# Shaping a minibinder for a DUF3572 family protein

The starting design is a helical minibinder of 92 residues that lays its first helix across a DUF3572 family protein from Phaeovulum. All structures and rankings here are computed predictions, and none has been confirmed by experiment.

Target sequence, possibly one domain of the protein: MRIGQDTAEDLAASATIWLAGDPEIAGGFLSATGLAPEDLAQVAGDRGFLLAVLDYLLQRDDWVLAFARDQGIDPALPMLARQVLAGRAGMNWT

Starting binder: MDERLKKLKKNRKYVRYFKILKAFFNLFEEIGQDEDEQYREFYKELREELAKIQKIVEKIAEESEDEDEEAEEEEEKFAEKLKRLEKLMKNN

Here is the predicted structure of the unmutated complex.
Amino acid sequence: MRIGQDTAEDLAASATIWLAGDPEIAGGFLSATGLAPEDLAQVAGDRGFLLAVLDYLLQRDDWVLAFARDQGIDPALPMLARQVLAGRAGMNWT
Amino acid sequence: MDERLKKLKKNRKYVRYFKILKAFFNLFEEIGQDEDEQYREFYKELREELAKIQKIVEKIAEESEDEDEEAEEEEEKFAEKLKRLEKLMKNN
């Protein structure tokens, strides 16, 4: 499955909205990124922010499945979107 | 690339910004629902500001074929409202 840049950004924004619906997940994201609530207006929607959201979501398979179920999408799409935003053509082990 | 396509992509980014900020603001308001009535009034005020920004975002989405100058003006209004909302959140 292949997605474009705009679709990847929309998916990452949907993931952001999804995690913001759970105080523990959102709090963990803000703690992991070091973002204060006042910083959100400056960075929300930026490519780096959206990439960080997807990286955070992808740490837990149960989150990926819950998000995909909520959106009615293929669970493989969050990783594809992440790769598009990172500019990588394929997967790297590391 | 078509100038209208570039304009649509720019507006799409601003709509994204708004939706994300609204989601986090609703989260912060929800956390505070059991707080002192003073904090409930504060979150109600912020929700009203978000509603005003929502109208701007909807206008941007409807006017995807607007002139560059008009789109730039609405971008400045949107950014100003978001910064004002950020300051309201900091006051408490």
């Amino acid at each position: 499955m292949r997605i474009g840049q705009d679709t990847a950004e929309d998916l990452a924004a949907s993931a952001t909205i999804w995690l913001a619906g759970d105080p523990e997940i959102a709090g963990g994201f803000l703690s992991a990124t070091g973002l204060a609530p006042e910083d959100l207006a400056q960075v929300a929607g930026d490519r780096g922010f959206l990439l960080a959201v997807l990286d955070y979501l992808l740490q837990r398979d149960d989150w990926v499945l819950a998000f995909a179920r909520d959106q009615g999408i293929d669970p493989a799409l969050p990783m594809l979107a992440r790769q598009v935003l990172a500019g990588r053509a394929g997967m790297n082990w590391t | 690339m078509d100038e209208r396509l570039k304009k649509l992509k720019k507006n799409r980014k601003y709509v994204r910004y708004f939706k994300i900020l609204k989601a986090f603001f609703n989260l912060f308001e929800e956390i505070g629902q059991d707080e002192d009535e003073q904090y409930r009034e504060f979150y109600k005020e912020l929700r009203e500001e978000l509603a005003k920004i929502q109208k701007i975002v909807e206008k941007i989405a409807e006017e995807s074929e607007d002139e560059d100058e008009e789109a730039e003006e609405e971008e400045e209004k949107f950014a100003e409202k978001l910064k004002r909302l950020e300051k309201l959140m900091k006051n408490n």

At one end of that helix, binder Arg12 and Arg16 reach an acidic patch formed by target Asp6, Glu9 and Asp10. Further along, binder Ile20, Leu21, Phe24 and Phe28 cover a largely nonpolar surface. Each step alters the current lead, the best design so far. Substituted residues always belong to the binder, and the residues they touch belong to the target.

## 1. How does Ile20→Tyr fare?

Ile20, on the first helix, nestles among target Ala13, Thr16, Ala44 and Phe49. With tyrosine there, the design ranks far worse, and no reliable pose emerges. The large ring and its hydroxyl probably cannot fit this compact, mostly nonpolar site.

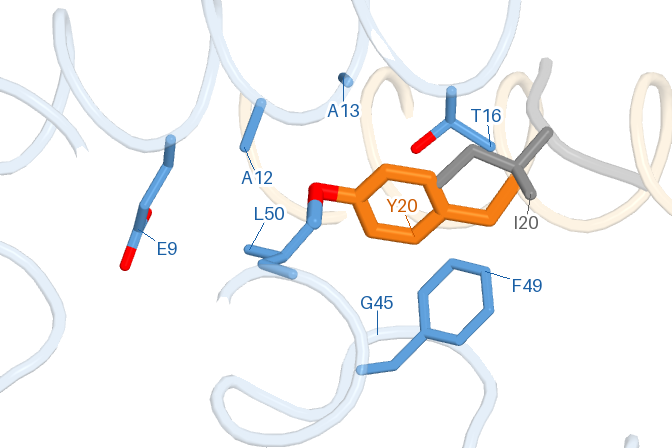
Ile20→Tyr near target Ala13, Thr16 and Phe49, with the old side chain in gray, the new one in orange and target residues in blue. In every panel, a dashed line is a polar contact in that particular model; the description keeps to bonds found in a majority of the models.

## 2. What comes of Arg16→Trp with Phe24→Thr?

Arg16 forms salt bridges with target Glu9 and Asp10, while Phe24 lies against Thr16, Ala20, Leu30 and Leu40. The pair ranks far worse, leaving the binder's placement uncertain. Losing either the charge pairing or the large nonpolar ring could be responsible.

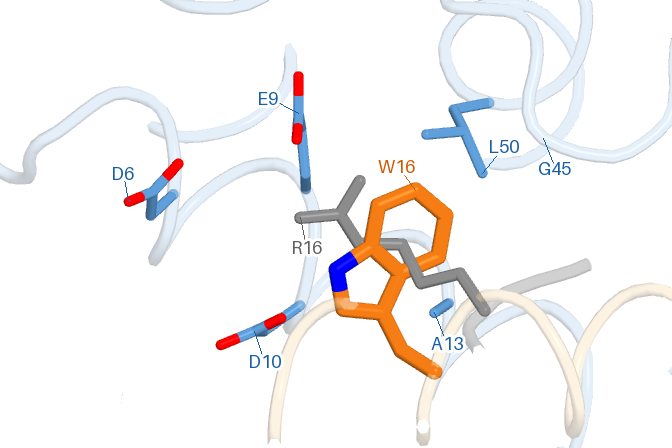
Arg16→Trp beside target Glu9, Asp10 and Ala13.

## 3. What does Lys9→Leu do?

Lys9, early in the first helix, only grazes target Asp6. The ranking is essentially unchanged, so the starting design stays the lead. Leucine makes no lasting contact, which suggests that this edge position contributes little.

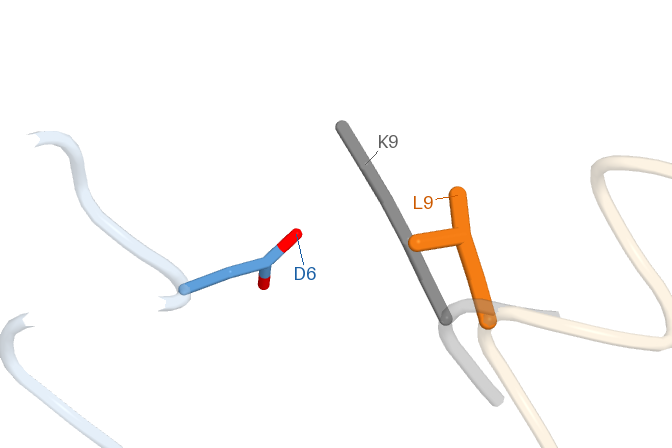
Lys9→Leu near target Asp6.

## 4. What happens with Gln38→Glu and Glu63→Met?

Binder Gln38 sits in the second helix and Glu63 in a loop, and neither touches the target consistently. The design ranks far better and becomes the current lead, carrying both substitutions forward.

The new side chains also stay clear of the target. Elsewhere, binder Tyr17 gains hydrogen bonds to the backbone of target Gln42 and Val43, and binder Arg16 settles against Asp10. An indirect effect on fold or seating is plausible, but the contacts do not reveal its cause or which substitution matters.

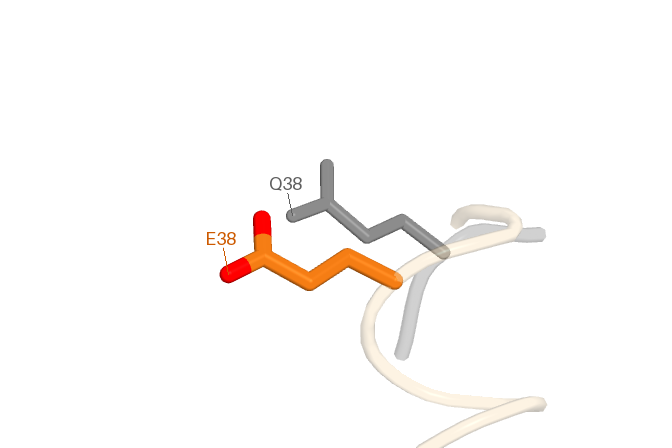
Gln38→Glu, with the old binder laid onto the new pose and no target residue near enough to draw.

## 5. Where do Arg12→His and Leu27→Tyr leave the design?

Arg12 touches target Asp6 and forms a salt bridge with Asp10, and Leu27, further along the same helix, rests on Ala20 and Pro23. The result ranks about level with the current lead and is not kept. His12 hydrogen-bonds to Asp10, and Tyr27 reaches Pro23, Ala26 and Leu30, while binder Ile31 loses Pro23. Gains and losses may roughly cancel.

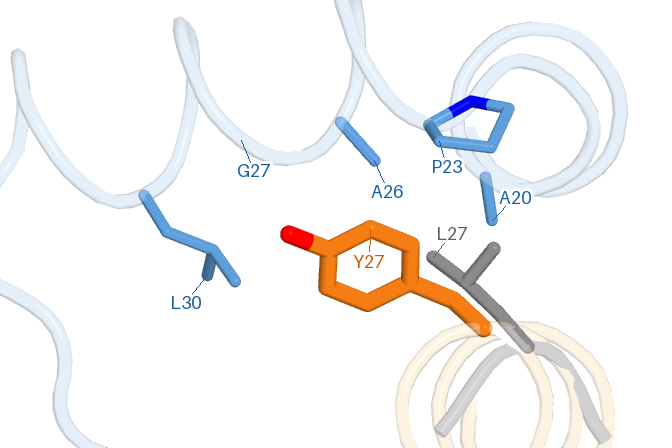
Leu27→Tyr among target Ala20, Pro23, Ala26 and Leu30.

## 6. How do Lys19→Ser and Phe28→Leu compare with the lead?

Lys19 brushes target Ile17, whereas Phe28 spans Leu30, Pro37 and Leu40. Together the substitutions rank worse. Ser19 still skims Ile17, but Leu28 retains only Pro37, and binder Leu27, Ile31 and Leu85 lose contacts too. Thinner coverage of the nonpolar surface is a likely cause, though the loss of lysine may contribute.

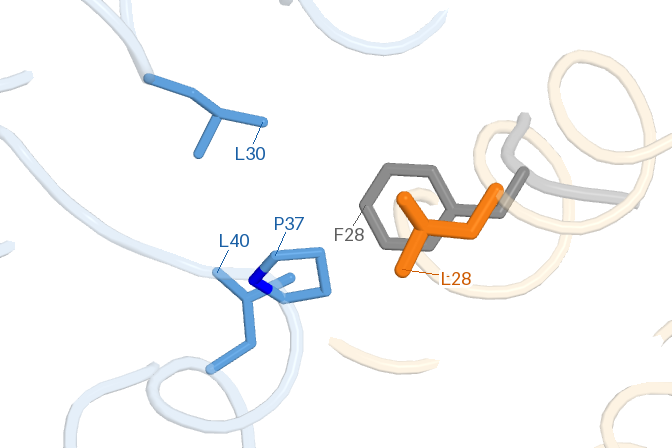
Phe28→Leu beside target Leu30, Pro37 and Leu40.

## 7. What about Leu27→Tyr alone?

The current lead still has Leu27 against target Ala20 and Pro23. Again the ranking holds roughly steady, and leucine stays. Tyrosine meets Pro23 and Ala26 and hydrogen-bonds to the backbone of Gly27, but binder Ile31 once more loses Pro23. The position seems to have room for a ring without profiting from it, which suggests that His12 was also close to neutral in step 5.

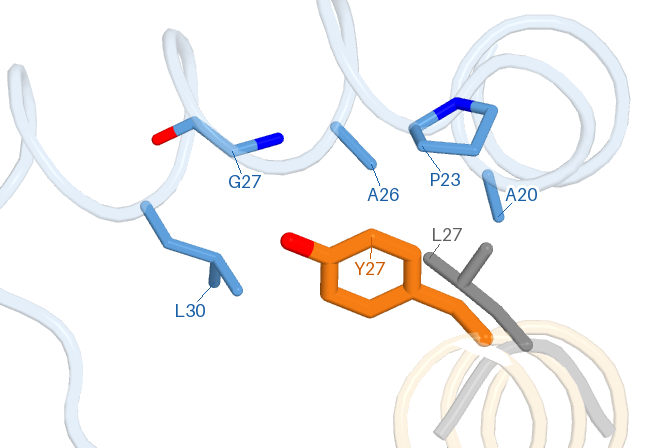
Leu27→Tyr near target Pro23, Ala26 and Gly27.

## 8. What follows from Tyr17→Lys and Ile20→Leu?

Tyr17 lies against target Ala41 and Ala44 and hydrogen-bonds to the backbone from Ala41 to Val43. Ile20 occupies the site lined by Ala13, Thr16, Ala44 and Phe49.

This variant ranks worse. Lys17 keeps only the bond to Ala41. Leu20 preserves the old contacts and adds target Ile17, yet binder Phe24 and Leu27 lose target Ala20. Leucine's different branching may shift the helix, but its effect cannot be separated from the lysine's.

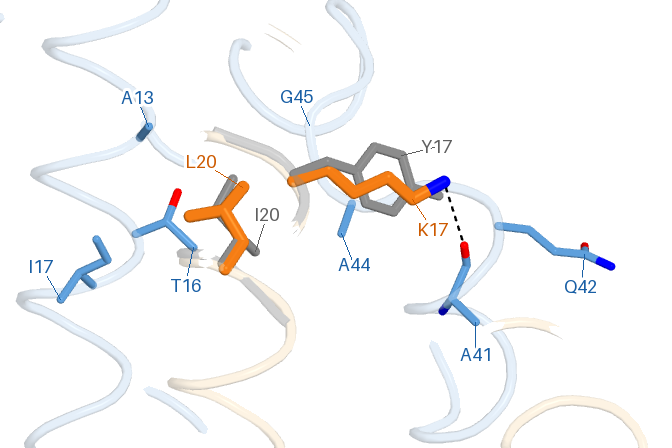
Ile20→Leu and Tyr17→Lys, with target Ala13, Thr16, Ala41 and Ala44.

## 9. How does Lys19→Leu turn out?

Lys19 sits at the fringe of the interface, just reaching target Ile17. Leucine ranks worse, even though it makes fuller contact with Ile17. Binder Lys9 loses Asp6, and binder Tyr17 loses its bonds to Gln42 and Val43. Since the serine variant also fell behind, lysine's charge may be useful near this acidic target.

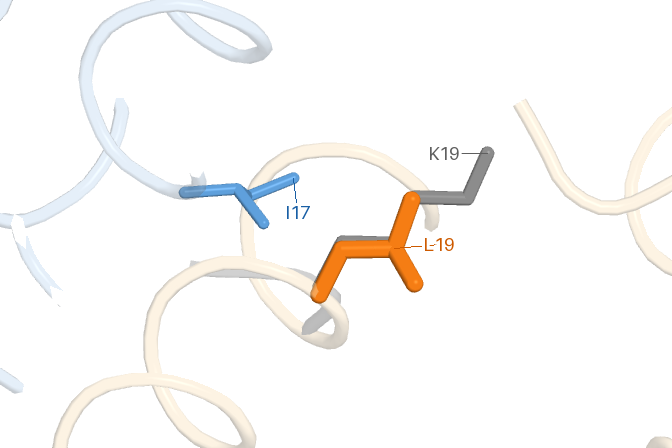
Lys19→Leu next to target Ile17.

## 10. What is the effect of Glu86→Met?

Glu86, on the third helix, touches and hydrogen-bonds to target Gln42. The substitution ranks worse. Methionine lies against target Pro37 and Glu38 instead, and binder Tyr17 also loses its bonds to Gln42 and Val43. A polar link to Gln42 may help seat this side of the binder, and methionine is poorly equipped to supply it.

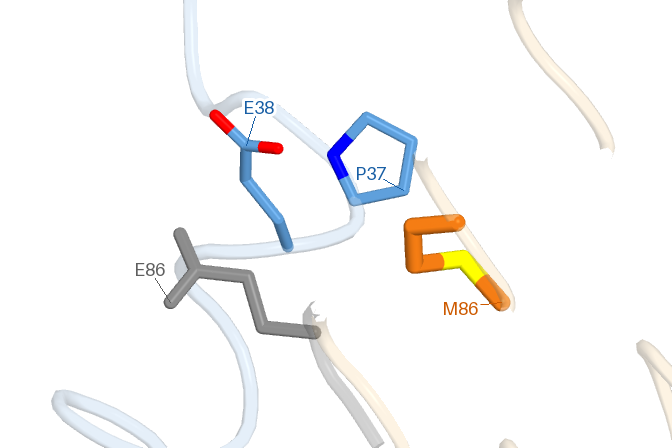
Glu86→Met near target Pro37 and Glu38, with the old binder laid onto the new pose.

## 11. How do Leu21→Lys and Leu82→Trp play out?

Leu21 covers target Leu40 and Ala44, while Leu82, on the third helix, has only a glancing contact with Ala41. The combination ranks far worse. Lys21 touches just Ala41, and Trp82 merely skims Pro37 and Ala41. A charge on this nonpolar patch is probably costly, although the bulky tryptophan could also disturb the binder.

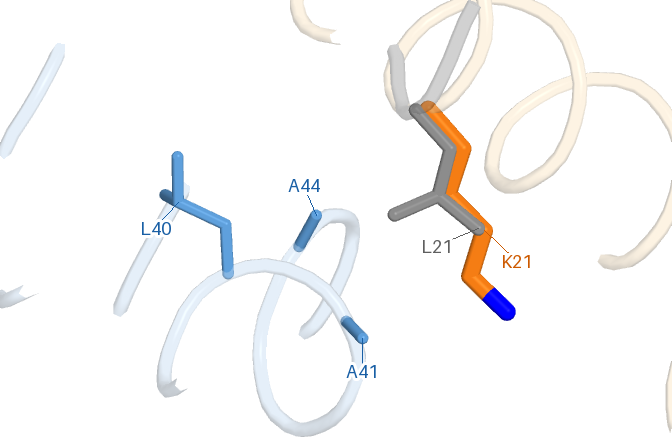
Leu21→Lys beside target Leu40, Ala41 and Ala44.

## 12. What do Phe24→Ile and Lys90→Tyr bring?

In the current lead, Phe24 contacts target Thr16, Ala20 and Leu40, and Lys90, near the binder's end, touches target Glu38. The design ranks far worse and has no dependable pose. As in step 2, a smaller residue at position 24 accompanies a large drop. That points to a need for the ring, though both steps include another substitution.

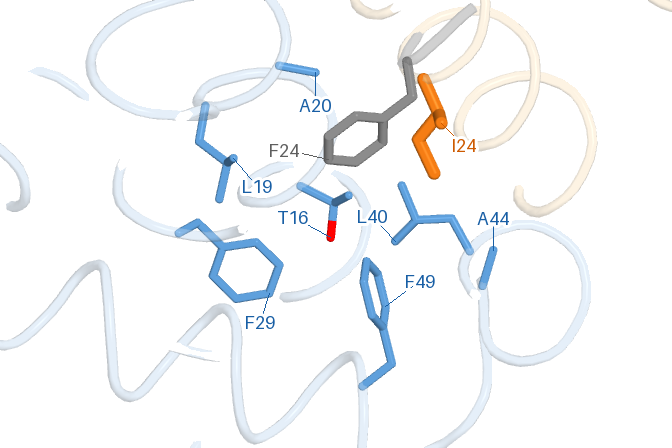
Phe24→Ile among target Thr16, Leu19, Ala20 and Leu40.

## 13. What results from Ile20→Arg?

This step returns to Ile20 and its site between target Ala13, Thr16, Ala44 and Phe49. Arginine ranks far worse, and the binder cannot be placed with confidence. Like tyrosine, it is larger and more polar than isoleucine, and the site appears unable to accommodate that even with acidic residues nearby.

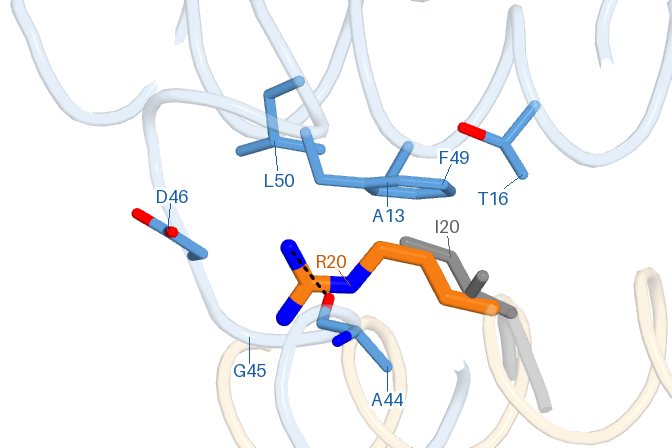
Ile20→Arg near target Ala13, Thr16, Asp46 and Phe49.

## 14. Where does Tyr17→Ala with Phe78→Leu rank?

Tyr17 contacts the target from Ala41 to Ala44, while Phe78, on the third helix, has no regular target partner. The pair ranks worse. Ala17 only grazes Ala44 and Gly45, and Leu78 remains off the interface. The cost could come from the lost tyrosine contacts or from altered packing within the binder.

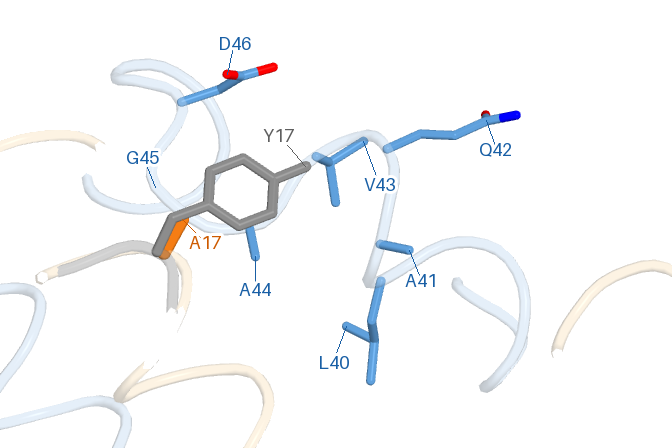
Tyr17→Ala beside target Ala41, Gln42, Val43 and Ala44.

## 15. What does Leu85→Lys change?

Leu85 extends from the third helix to rest on target Ala41. With lysine, the design ranks far worse. The new side chain holds no contact, binder Phe42 comes against target Pro37 and Glu38, and binder Tyr17 and Leu27 lose interactions. A charge at this nonpolar spot seems to unsettle the whole arrangement.

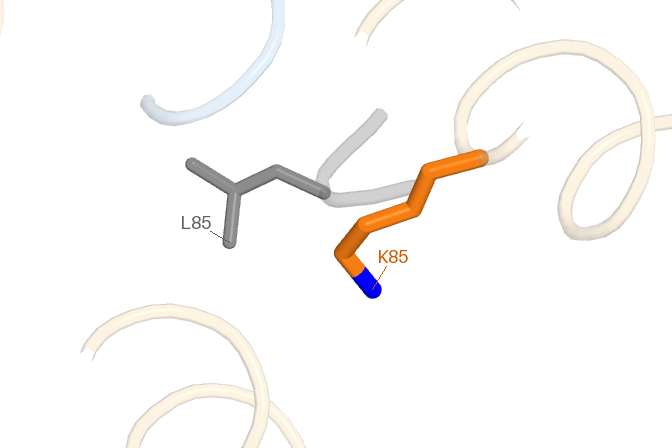
Leu85→Lys, with the old binder laid onto the new pose and no target residue near enough to draw.

## 16. How does the design respond to Tyr17→Met?

Tyr17 still touches target Ala41 and Ala44 and bonds to the neighbouring backbone. Methionine ranks better, making this the current lead. It only brushes Ala44 and Gly45, the hydrogen bonds are gone, and binder Leu85 loses Ala41. The contacts do not explain the gain, but tyrosine's bonds appear dispensable.

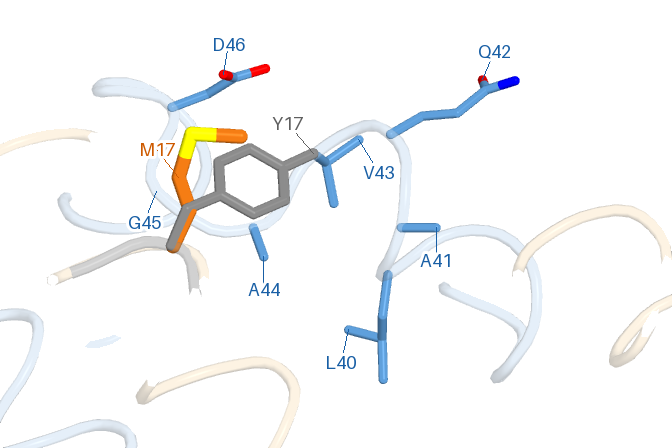
Tyr17→Met near target Ala41, Ala44 and Gly45.

## 17. What do Arg12→Lys and Met17→Ala do together?

Arg12 touches target Asp6 and pairs with Asp10, while Met17 lightly meets Ala44 and Gly45. The design ranks better, and both substitutions are kept.

Lys12 forms salt bridges with both Asp6 and Asp10. Binder Arg16 adds a salt bridge and a backbone hydrogen bond to Asp6, and binder Leu85 regains Ala41. Ala17 keeps the same light contacts. Fuller pairing with the acidic patch may explain the gain, though neither substitution is isolated. Alanine's presence here also hints that Phe78→Leu contributed to the drop in step 14.

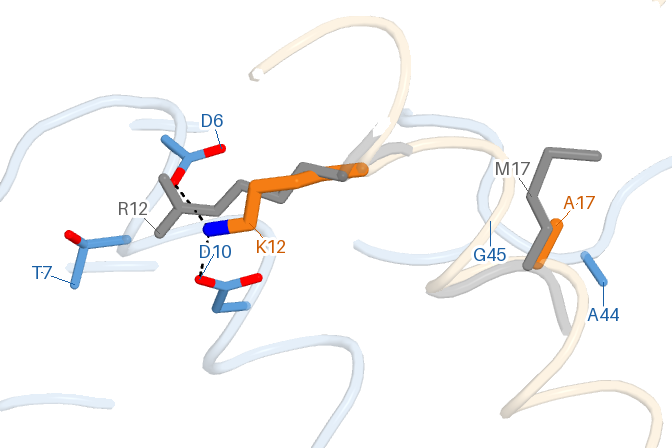
Arg12→Lys and Met17→Ala, with target Asp6, Asp10, Ala44 and Gly45.

## What does this target want from a binder?

The best design overall comes from step 17. It carries Arg12→Lys, Tyr17→Ala, Gln38→Glu and Glu63→Met, ranks far better than the start, and has a confidently predicted interface.

Final binder: MDERLKKLKKNKKYVRAFKILKAFFNLFEEIGQDEDEEYREFYKELREELAKIQKIVEKIAEMSEDEDEEAEEEEEKFAEKLKRLEKLMKNN

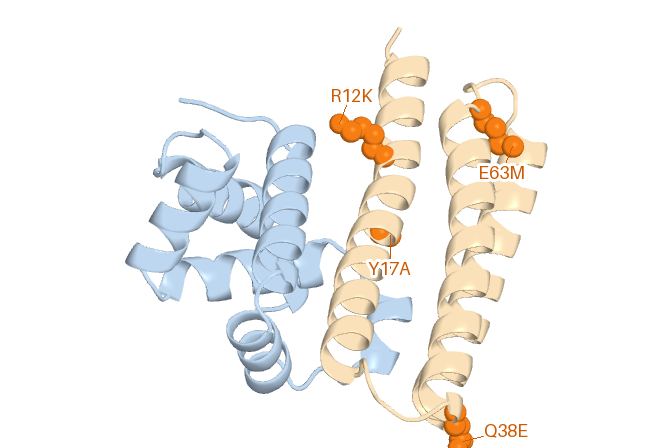
The final complex, with the target in pale blue, the binder in pale orange and the side chains that differ from the start as orange spheres.

The predictions favor a nonpolar helical face with positive charge at one end. Binder Ile20 supplies a compact hydrocarbon side chain for target Ala13, Thr16, Ala44 and Phe49. Binder Leu21 and the rings of Phe24 and Phe28 cover the surface around target Leu30 and Leu40, though the evidence for these comes from paired substitutions. Binder Lys12 and Arg16 complement target Asp6, Glu9 and Asp10.

On the third helix, the predictions favor nonpolar Leu85 against target Ala41 and polar Glu86 against Gln42. They also favor keeping binder Lys19, along with the Glu38 and Met63 pair away from the interface. Binder positions 9 and 27 show some latitude, and position 17 can do well with methionine or alanine.

The changes to avoid are large polar residues at position 20, charge at 85 and probably 21, and likely smaller side chains at 24 and 28. Added contacts alone are a poor guide, since a substitution can gain them locally and still rank worse.